An arginine on a helix near the target's N-terminus was the most distinctive residue of this site: the starting antibody surrounded it with both acidic and aromatic side chains. The target was a bacterial ParE-like toxin domain-containing protein, possibly just one domain of it, and the binder was an antibody Fv.

Target sequence: MKIARTRSFKKEYEKLEVMMRDAVDKKLILLLKNSRHPSLRFKKVKGHAGIWEISITMHYRLLLLIEDNCYTMLRIGTHDILNKI

Starting Fv: VH: QVQLVQSGAEVKKPGSSVKVSCKASGGKNIVYDIGWVRQAPGQGLEWVGSVDFFDGTPNYARKFQGRVTITADKSSNIAYMELTSLRFEDTAVYYCARDDSIYDYINGPDDTVSYHVWGQGTTVTVSS VL: QSALTQPPSASGSPGQSVTISCTGTYNDDEGYVVGSWYQQHAGKVPKLMIFEVSKRASGVPDRFSGSKSGNTASLTVSGLQAEDEADYYCSSYSDKLDVDVFGGGTKLTVL

Computed backbone of the complex, before any changes:
Amino acid sequence: MKIARTRSFKKEYEKLEVMMRDAVDKKLILLLKNSRHPSLRFKKVKGHAGIWEISITMHYRLLLLIEDNCYTMLRIGTHDILNKI
Amino acid sequence: QVQLVQSGAEVKKPGSSVKVSCKASGGKNIVYDIGWVRQAPGQGLEWVGSVDFFDGTPNYARKFQGRVTITADKSSNIAYMELTSLRFEDTAVYYCARDDSIYDYINGPDDTVSYHVWGQGTTVTVSS
Amino acid sequence: QSALTQPPSASGSPGQSVTISCTGTYNDDEGYVVGSWYQQHAGKVPKLMIFEVSKRASGVPDRFSGSKSGNTASLTVSGLQAEDEADYYCSSYSDKLDVDVFGGGTKLTVL
């Protein structure tokens, strides 16, 4: 599996505090090693075909697209990012 | 294979408005931008603005701020550019073009915009 | 005035190399990067040749190359052929301002 991202993801990621960026990085490494790991809470987003969610922390979510052996990171933020899609 | 098909030529009077459509087809990727680039007769390319099809966010060149509205209809894969208060100098061919806006880097060099696919162009003529 | 300056014309004989420059005149903190080059034959739609400074678009021959030094991007066409006669535009994107800009264009003539 490869990892790619959008411009929106980069901008949102760069606004995160250092500790949160580290948490995102660790979860992405985990996603590549074991996508079934329980701490990811990996699930489909209702009403948005092809869009998936993982949990970074209790409050932070990462939205991604899965296609063609690639995880494309779309958004990172609190629960509100689901309202923006 | 992505294709962009634009609406037909328009003849407009000064002070009126024009709305040009751009239908995207053939691609599977749901994350992309549609940019609008115009070219007056004998002149160069001029960026007008863009819209992000994922979240509907538009961006406009400063020159057009207040006169242009760029929108996206995600369900039909159609982008629109509306230009109001038309002037003689707005006479041009208006192109839509697609940028995939997906990058291999989480932290990398500054992002760029690259229009890999272009529509056929829509001629807008402003004359009295 | 365009934030990107290109020479209005360039020329070369078949088989030679020609380099077209594109110099940014914007403020350093505005985040502009000249990353793309487009070719346009008379009466045709533009075609992407180079993206991300130096990557060739699909189907573009390797005699087209892009590079950058400071605020100046360069498009080099080696082994010049008659069909290379066209207008060439550079473009720059600011990820800080979320805007794009094109250079004024260079008419390349094959002698």

Binder residues are labelled VH or VL and numbered sequentially along each chain; residues without a chain label belong to the target. Every structure and outcome here was computed by a model, and none was measured.

That arginine, R7, began with salt bridges to VH D33 and VH D99 and with the rings of VH Y103 and VL Y93 against it. Nearby, VH D111 paired with R5 and K10, VL CDR-L3 met K10 and K11, and VH F54 covered a largely nonpolar patch around L74. Each variant was compared with its parent, the best design up to that point.

## Variant 1: VH I102A

Against the target, the VH I102A form was predicted to perform worse than the parent. In CDR-H3, the isoleucine had rested against T72, on a strand. Alanine only grazed A4, R5 and T72, which suggested that a methyl group was too small to fill the space.

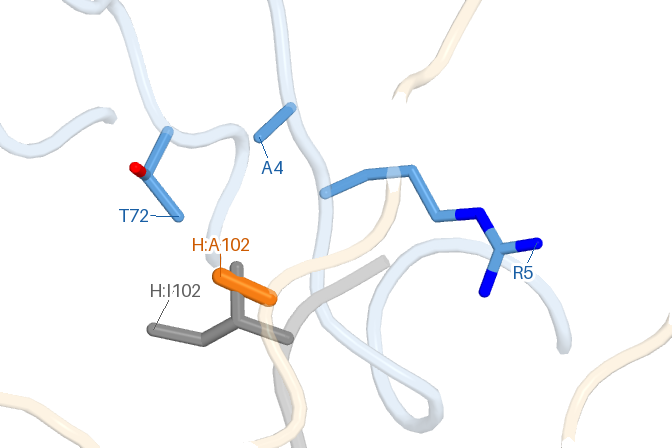
VH I102A beside A4, R5 and T72, with the old side chain in gray, the new one in orange and target residues in blue. Here and below, any dashes link polar atoms that lie close in one sampled model; the text counts only contacts that most of the models share.

## Variant 2: VH F54I, VH D104Y, VL Y93D

Checked in silico, VH F54I, VH D104Y and VL Y93D together looked like a large downgrade. In the parent, VH F54 of CDR-H2 had covered I51, L74, R75 and I85, VH D104 had skimmed I3 and A4, and VL Y93 had leaned on R7. The model could not place the variant reliably, so its contacts offered no explanation and no single replacement could be blamed.

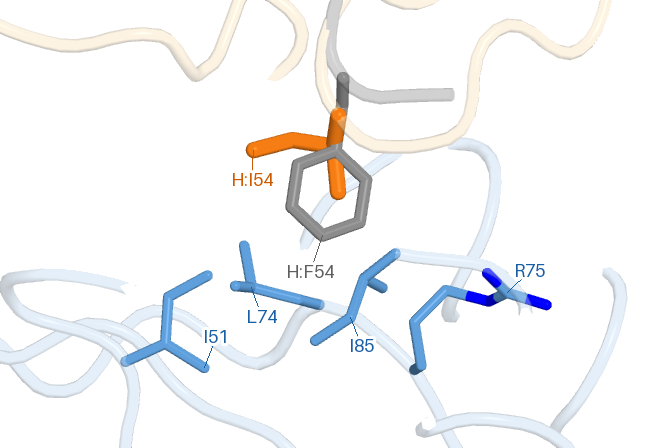
VH F54I with I51, L74, R75 and I85.

## Variant 3: VH Y103E, VH N107D, VH D111N

For VH Y103E, VH N107D and VH D111N, the predicted call was worse. VH E103 kept the backbone hydrogen bond to R5 and formed a salt bridge with it, but lost the tyrosine's packing and hydrogen bond with R7. Neutral VH N111 gave up the salt bridges to R5 and K10, while VH position 107 had no lasting contact either way. A new salt bridge from VH D52 to R75 and a hydrogen bond from VL Y93 to K11 apparently did not compensate.

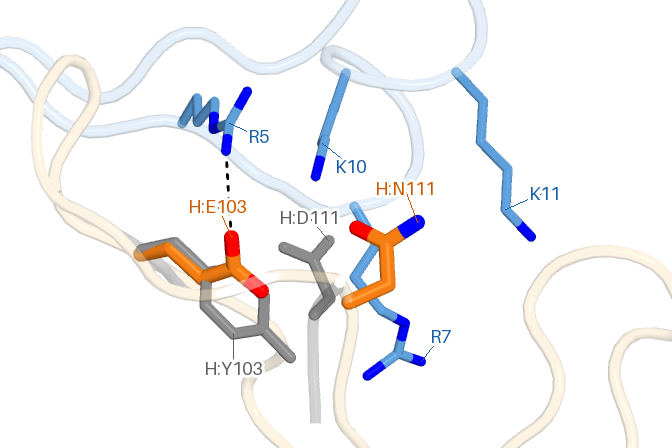
VH Y103E and VH D111N with R5, R7, K10 and K11.

## Variant 4: VH F54Y

Introduced into the parent, VH F54Y produced no net change in predicted binding. The tyrosine stayed against R75 but traded I51, L74 and I85 for K84 and a hydrogen bond to the I81 backbone. VH K74 also reached the K84 backbone. The new contacts seemed to balance the lost ones, and the parent was retained.

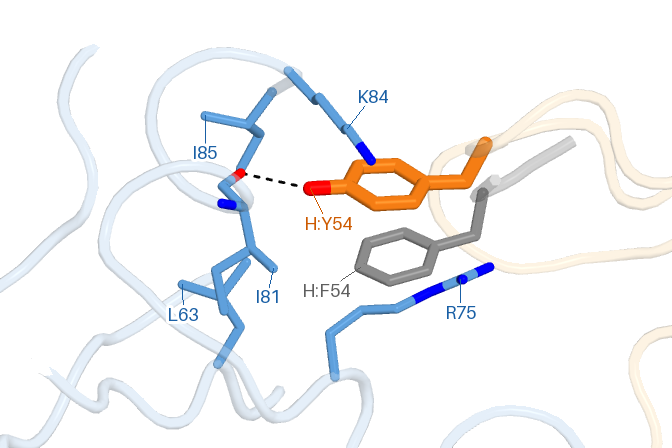
VH F54Y with R75, I81, K84 and I85, the old binder overlaid on the new pose.

## Variant 5: VH D33N, VH I102D, VH D104W

The form carrying VH D33N, VH I102D and VH D104W was predicted to perform worse than the parent. It removed a charge that had paired with R7, put a carboxylate where isoleucine had met T72, and added a bulky ring near I3 and A4. Any of these might have mattered, but the modelled complex was too uncertain to say.

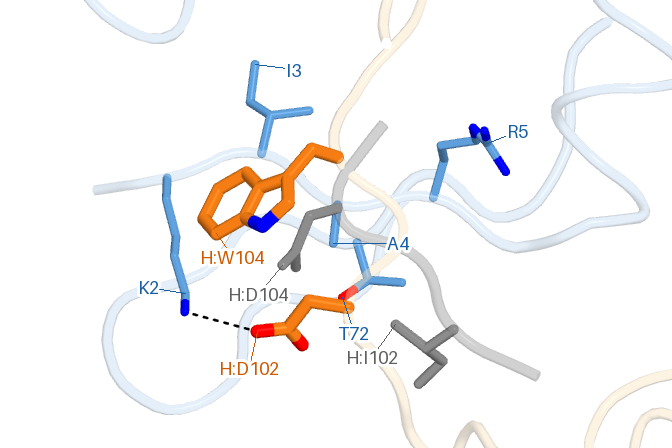
VH D104W and VH I102D with I3, A4, R5 and T72.

## Variant 6: VH I30T, VH F54I, VL Y93W

In silico, VH I30T, VH F54I and VL Y93W together looked like a wash. VH T30 brushed I51 and L65, where the isoleucine had made no consistent contact. VH I54 only skimmed L74, K84 and I85, far less than the ring had covered, while VL W93 still lay against R7. VH F54I was thus tolerated in this company, making it an unlikely sole cause of the result in variant 2.

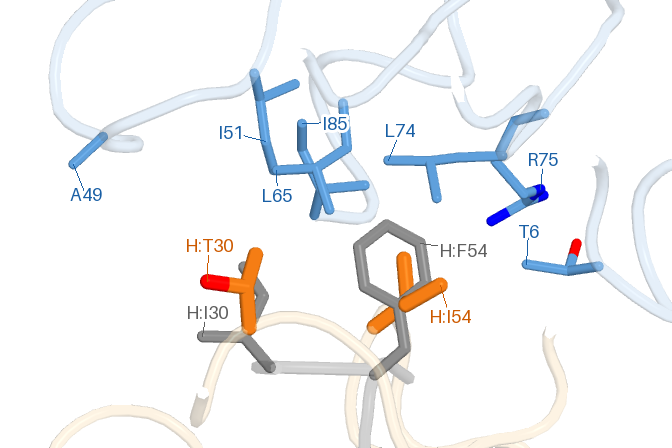
VH F54I and VH I30T with I51, L65, L74, R75 and I85.

## Variant 7: VH S101N

For VH S101N, the computed call was better. The CDR-H3 serine had only lightly touched R5, T6 and R7. Asparagine settled against R7 and hydrogen-bonded to its backbone, so the longer polar side chain probably reached a partner that serine could not. This variant became the parent.

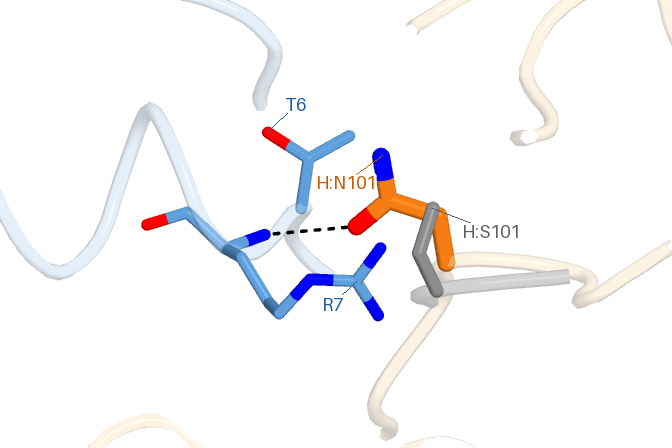
VH S101N with T6 and R7.

## Variant 8: VL D98Y

Introduced into the new parent, VL D98Y produced a loss in predicted binding. Tyrosine lay against K11 but could not replace the aspartate's salt bridge, and the backbone hydrogen bond between VL D95 and K11 also disappeared. VH D52 gained a hydrogen bond to S8. The inference was that this lysine was better served by a countercharge than by a ring.

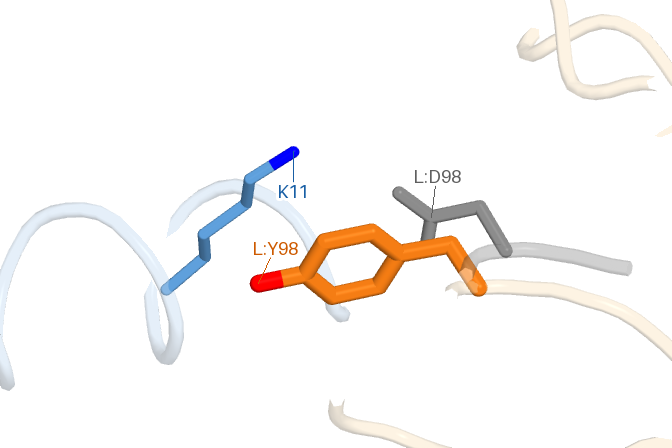
VL D98Y with K11.

## Variant 9: VL D95E

Against the target, the VL D95E form was predicted to perform on a par with the parent. The aspartate had formed salt bridges with K10 and K11 and a backbone hydrogen bond with K11. Glutamate kept the K10 bridge and added packing there, but let go of K11 and approached the like charge of E14. Holding K10 may have been enough, and the parent stayed.

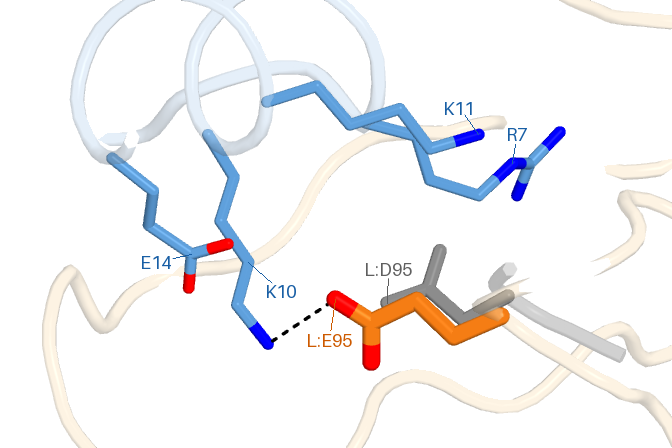
VL D95E with R7, K10, K11 and E14.

## Variant 10: VH F54T, VH Y103H, VL Y93L

Checked computationally, VH F54T, VH Y103H and VL Y93L looked like a large downgrade. VH T54 met R75 but left I51, L74 and I85. VH H103 held R5 but lost R7, and VL L93 only grazed R7. VL D95 also lost its bonds to K10 and K11, against gains from VH V31 at T6 and VH T112 at R7. Stripping both tyrosines from R7 was a plausible cause, though not an isolated one.

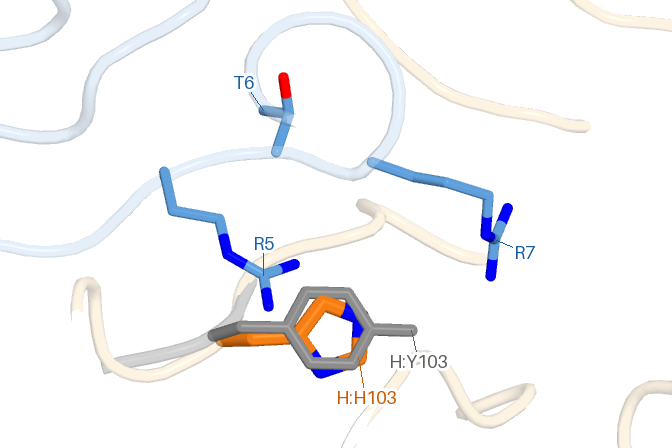
VH Y103H with R5, T6 and R7.

## Variant 11: VH N29S, VH Y105F, VH V113I

For VH N29S, VH Y105F and VH V113I, the predicted call was better. In CDR-H1, VH S29 hydrogen-bonded to E67, which the asparagine had merely brushed. VH I113 pressed against R7, where valine had hardly reached.

The most extensive change was at VH position 105. The tyrosine had made a backbone hydrogen bond with R5; phenylalanine paired its backbone with that of I3 and nestled among I3, A4, R5, F9, Y13, L28 and M73. Dropping the hydroxyl plausibly suited this mostly hydrophobic pocket, but the credit could not be divided. All three replacements were carried forward, although VH D111 lost its bridge to K10.

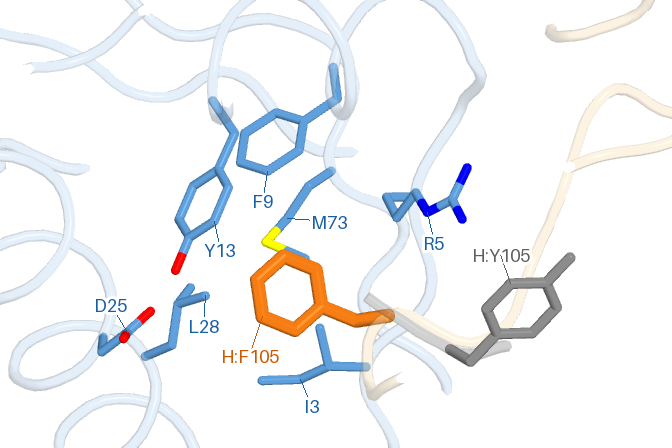
VH Y105F with I3, R5, F9, Y13, L28 and M73.

## Variant 12: VH I106W

Introduced into that parent, VH I106W produced a gain in predicted binding. The isoleucine no longer had a stable contact with the target. Tryptophan spread across I3 on the strand and D25, L28 and I29 on a helix. Its broad ring probably extended the nonpolar surface buried by neighbouring VH F105, and this variant became the parent.

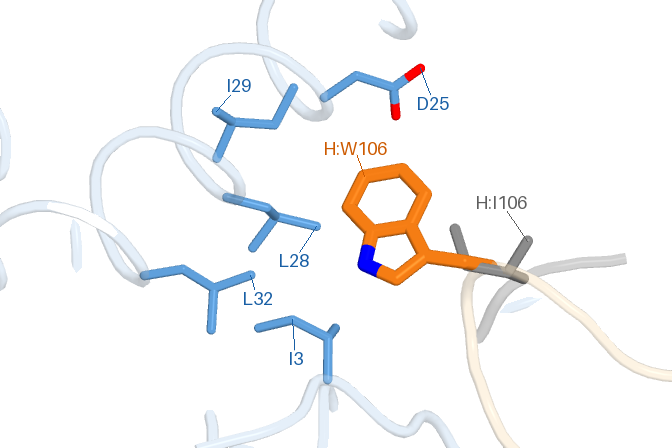
VH I106W with I3, D25, L28 and I29.

## Variant 13: VH Y103E

On its own, the VH Y103E form was predicted to perform far worse than the parent. Glutamate kept the backbone pairing and packing with R5 but lost both contacts with R7, and this time formed no salt bridge. VH I113 also came away from R7, though VH T112 gained a backbone hydrogen bond to it. Consistent with variants 3 and 10, tyrosine seemed to supply a broad face and a hydrogen bond for R7 that neither glutamate nor histidine reproduced.

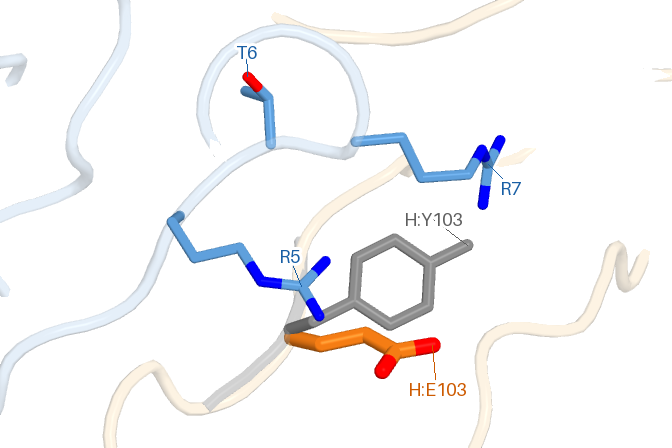
VH Y103E with R5, T6 and R7.

## Variant 14: VH D33E

Checked in silico, VH D33E looked like a wash. Both acids formed the salt bridge with R7, suggesting that this CDR-H1 position could absorb an extra methylene while the charge remained. The aspartate was kept.

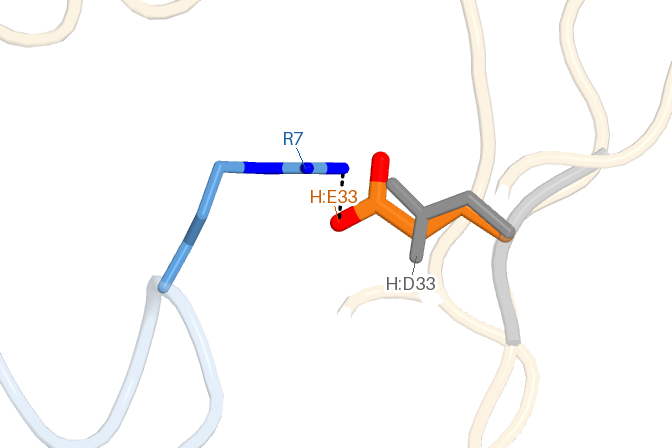
VH D33E with R7.

## Variant 15: VL Y93E, VL D95Q, VL D98E

For VL Y93E, VL D95Q and VL D98E, the computed call was worse. VL E93 made only glancing contact with R7, while VL Q95 and VL E98 no longer held K10 or K11. The hydrogen bond from VH S29 to E67 was lost too. CDR-L3 had largely disengaged, which probably explained the decline, though each replacement's share was unknown.

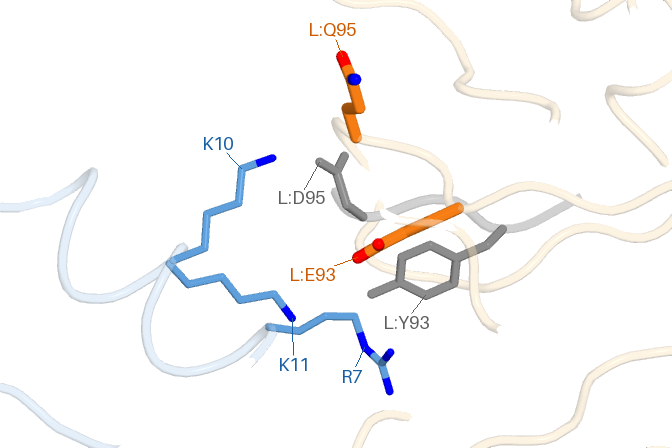
VL D95Q and VL Y93E with R7, K10 and K11.

## What the predictions favored

The best design was variant 12, carrying VH N29S, S101N, Y105F, I106W and V113I with VL unchanged. It was predicted to bind far better than the start, with a confidently modelled interface.

Final Fv: VH: QVQLVQSGAEVKKPGSSVKVSCKASGGKSIVYDIGWVRQAPGQGLEWVGSVDFFDGTPNYARKFQGRVTITADKSSNIAYMELTSLRFEDTAVYYCARDDNIYDFWNGPDDTISYHVWGQGTTVTVSS VL: QSALTQPPSASGSPGQSVTISCTGTYNDDEGYVVGSWYQQHAGKVPKLMIFEVSKRASGVPDRFSGSKSGNTASLTVSGLQAEDEADYYCSSYSDKLDVDVFGGGTKLTVL

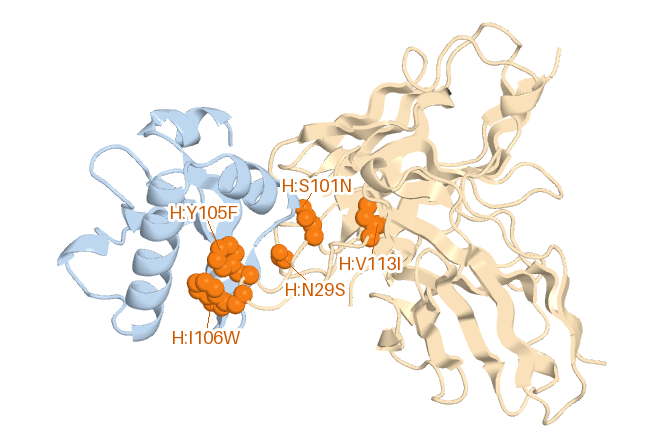
The whole final complex, with the target in pale blue, the binder in pale orange and side chains that differ from the start as orange spheres.

The predictions favored enclosing R7 with mixed chemistry: acids at VH 33 and VH 99, asparagine at VH 101 for its backbone, and above all tyrosine at VH 103. An aromatic at VL 93 and isoleucine at VH 113 completed the enclosure, though neither was tested alone.

They also favored large nonpolar side chains in CDR-H3: isoleucine at VH 102 against T72, tryptophan at VH 106 over I3, L28 and I29, and, as part of a combined change, phenylalanine at VH 105 beside F9 and Y13. Acids at VL 95, VL 98 and VH 111 met K10, K11 and R5, while VH 54 was more permissive, accepting phenylalanine, tyrosine or, in one combination, isoleucine.

The changes to avoid, by these predictions, were shrinking VH 102, removing the charge at VL 98, and trading the tyrosine at VH 103 for an acid merely because the target's surface there was basic.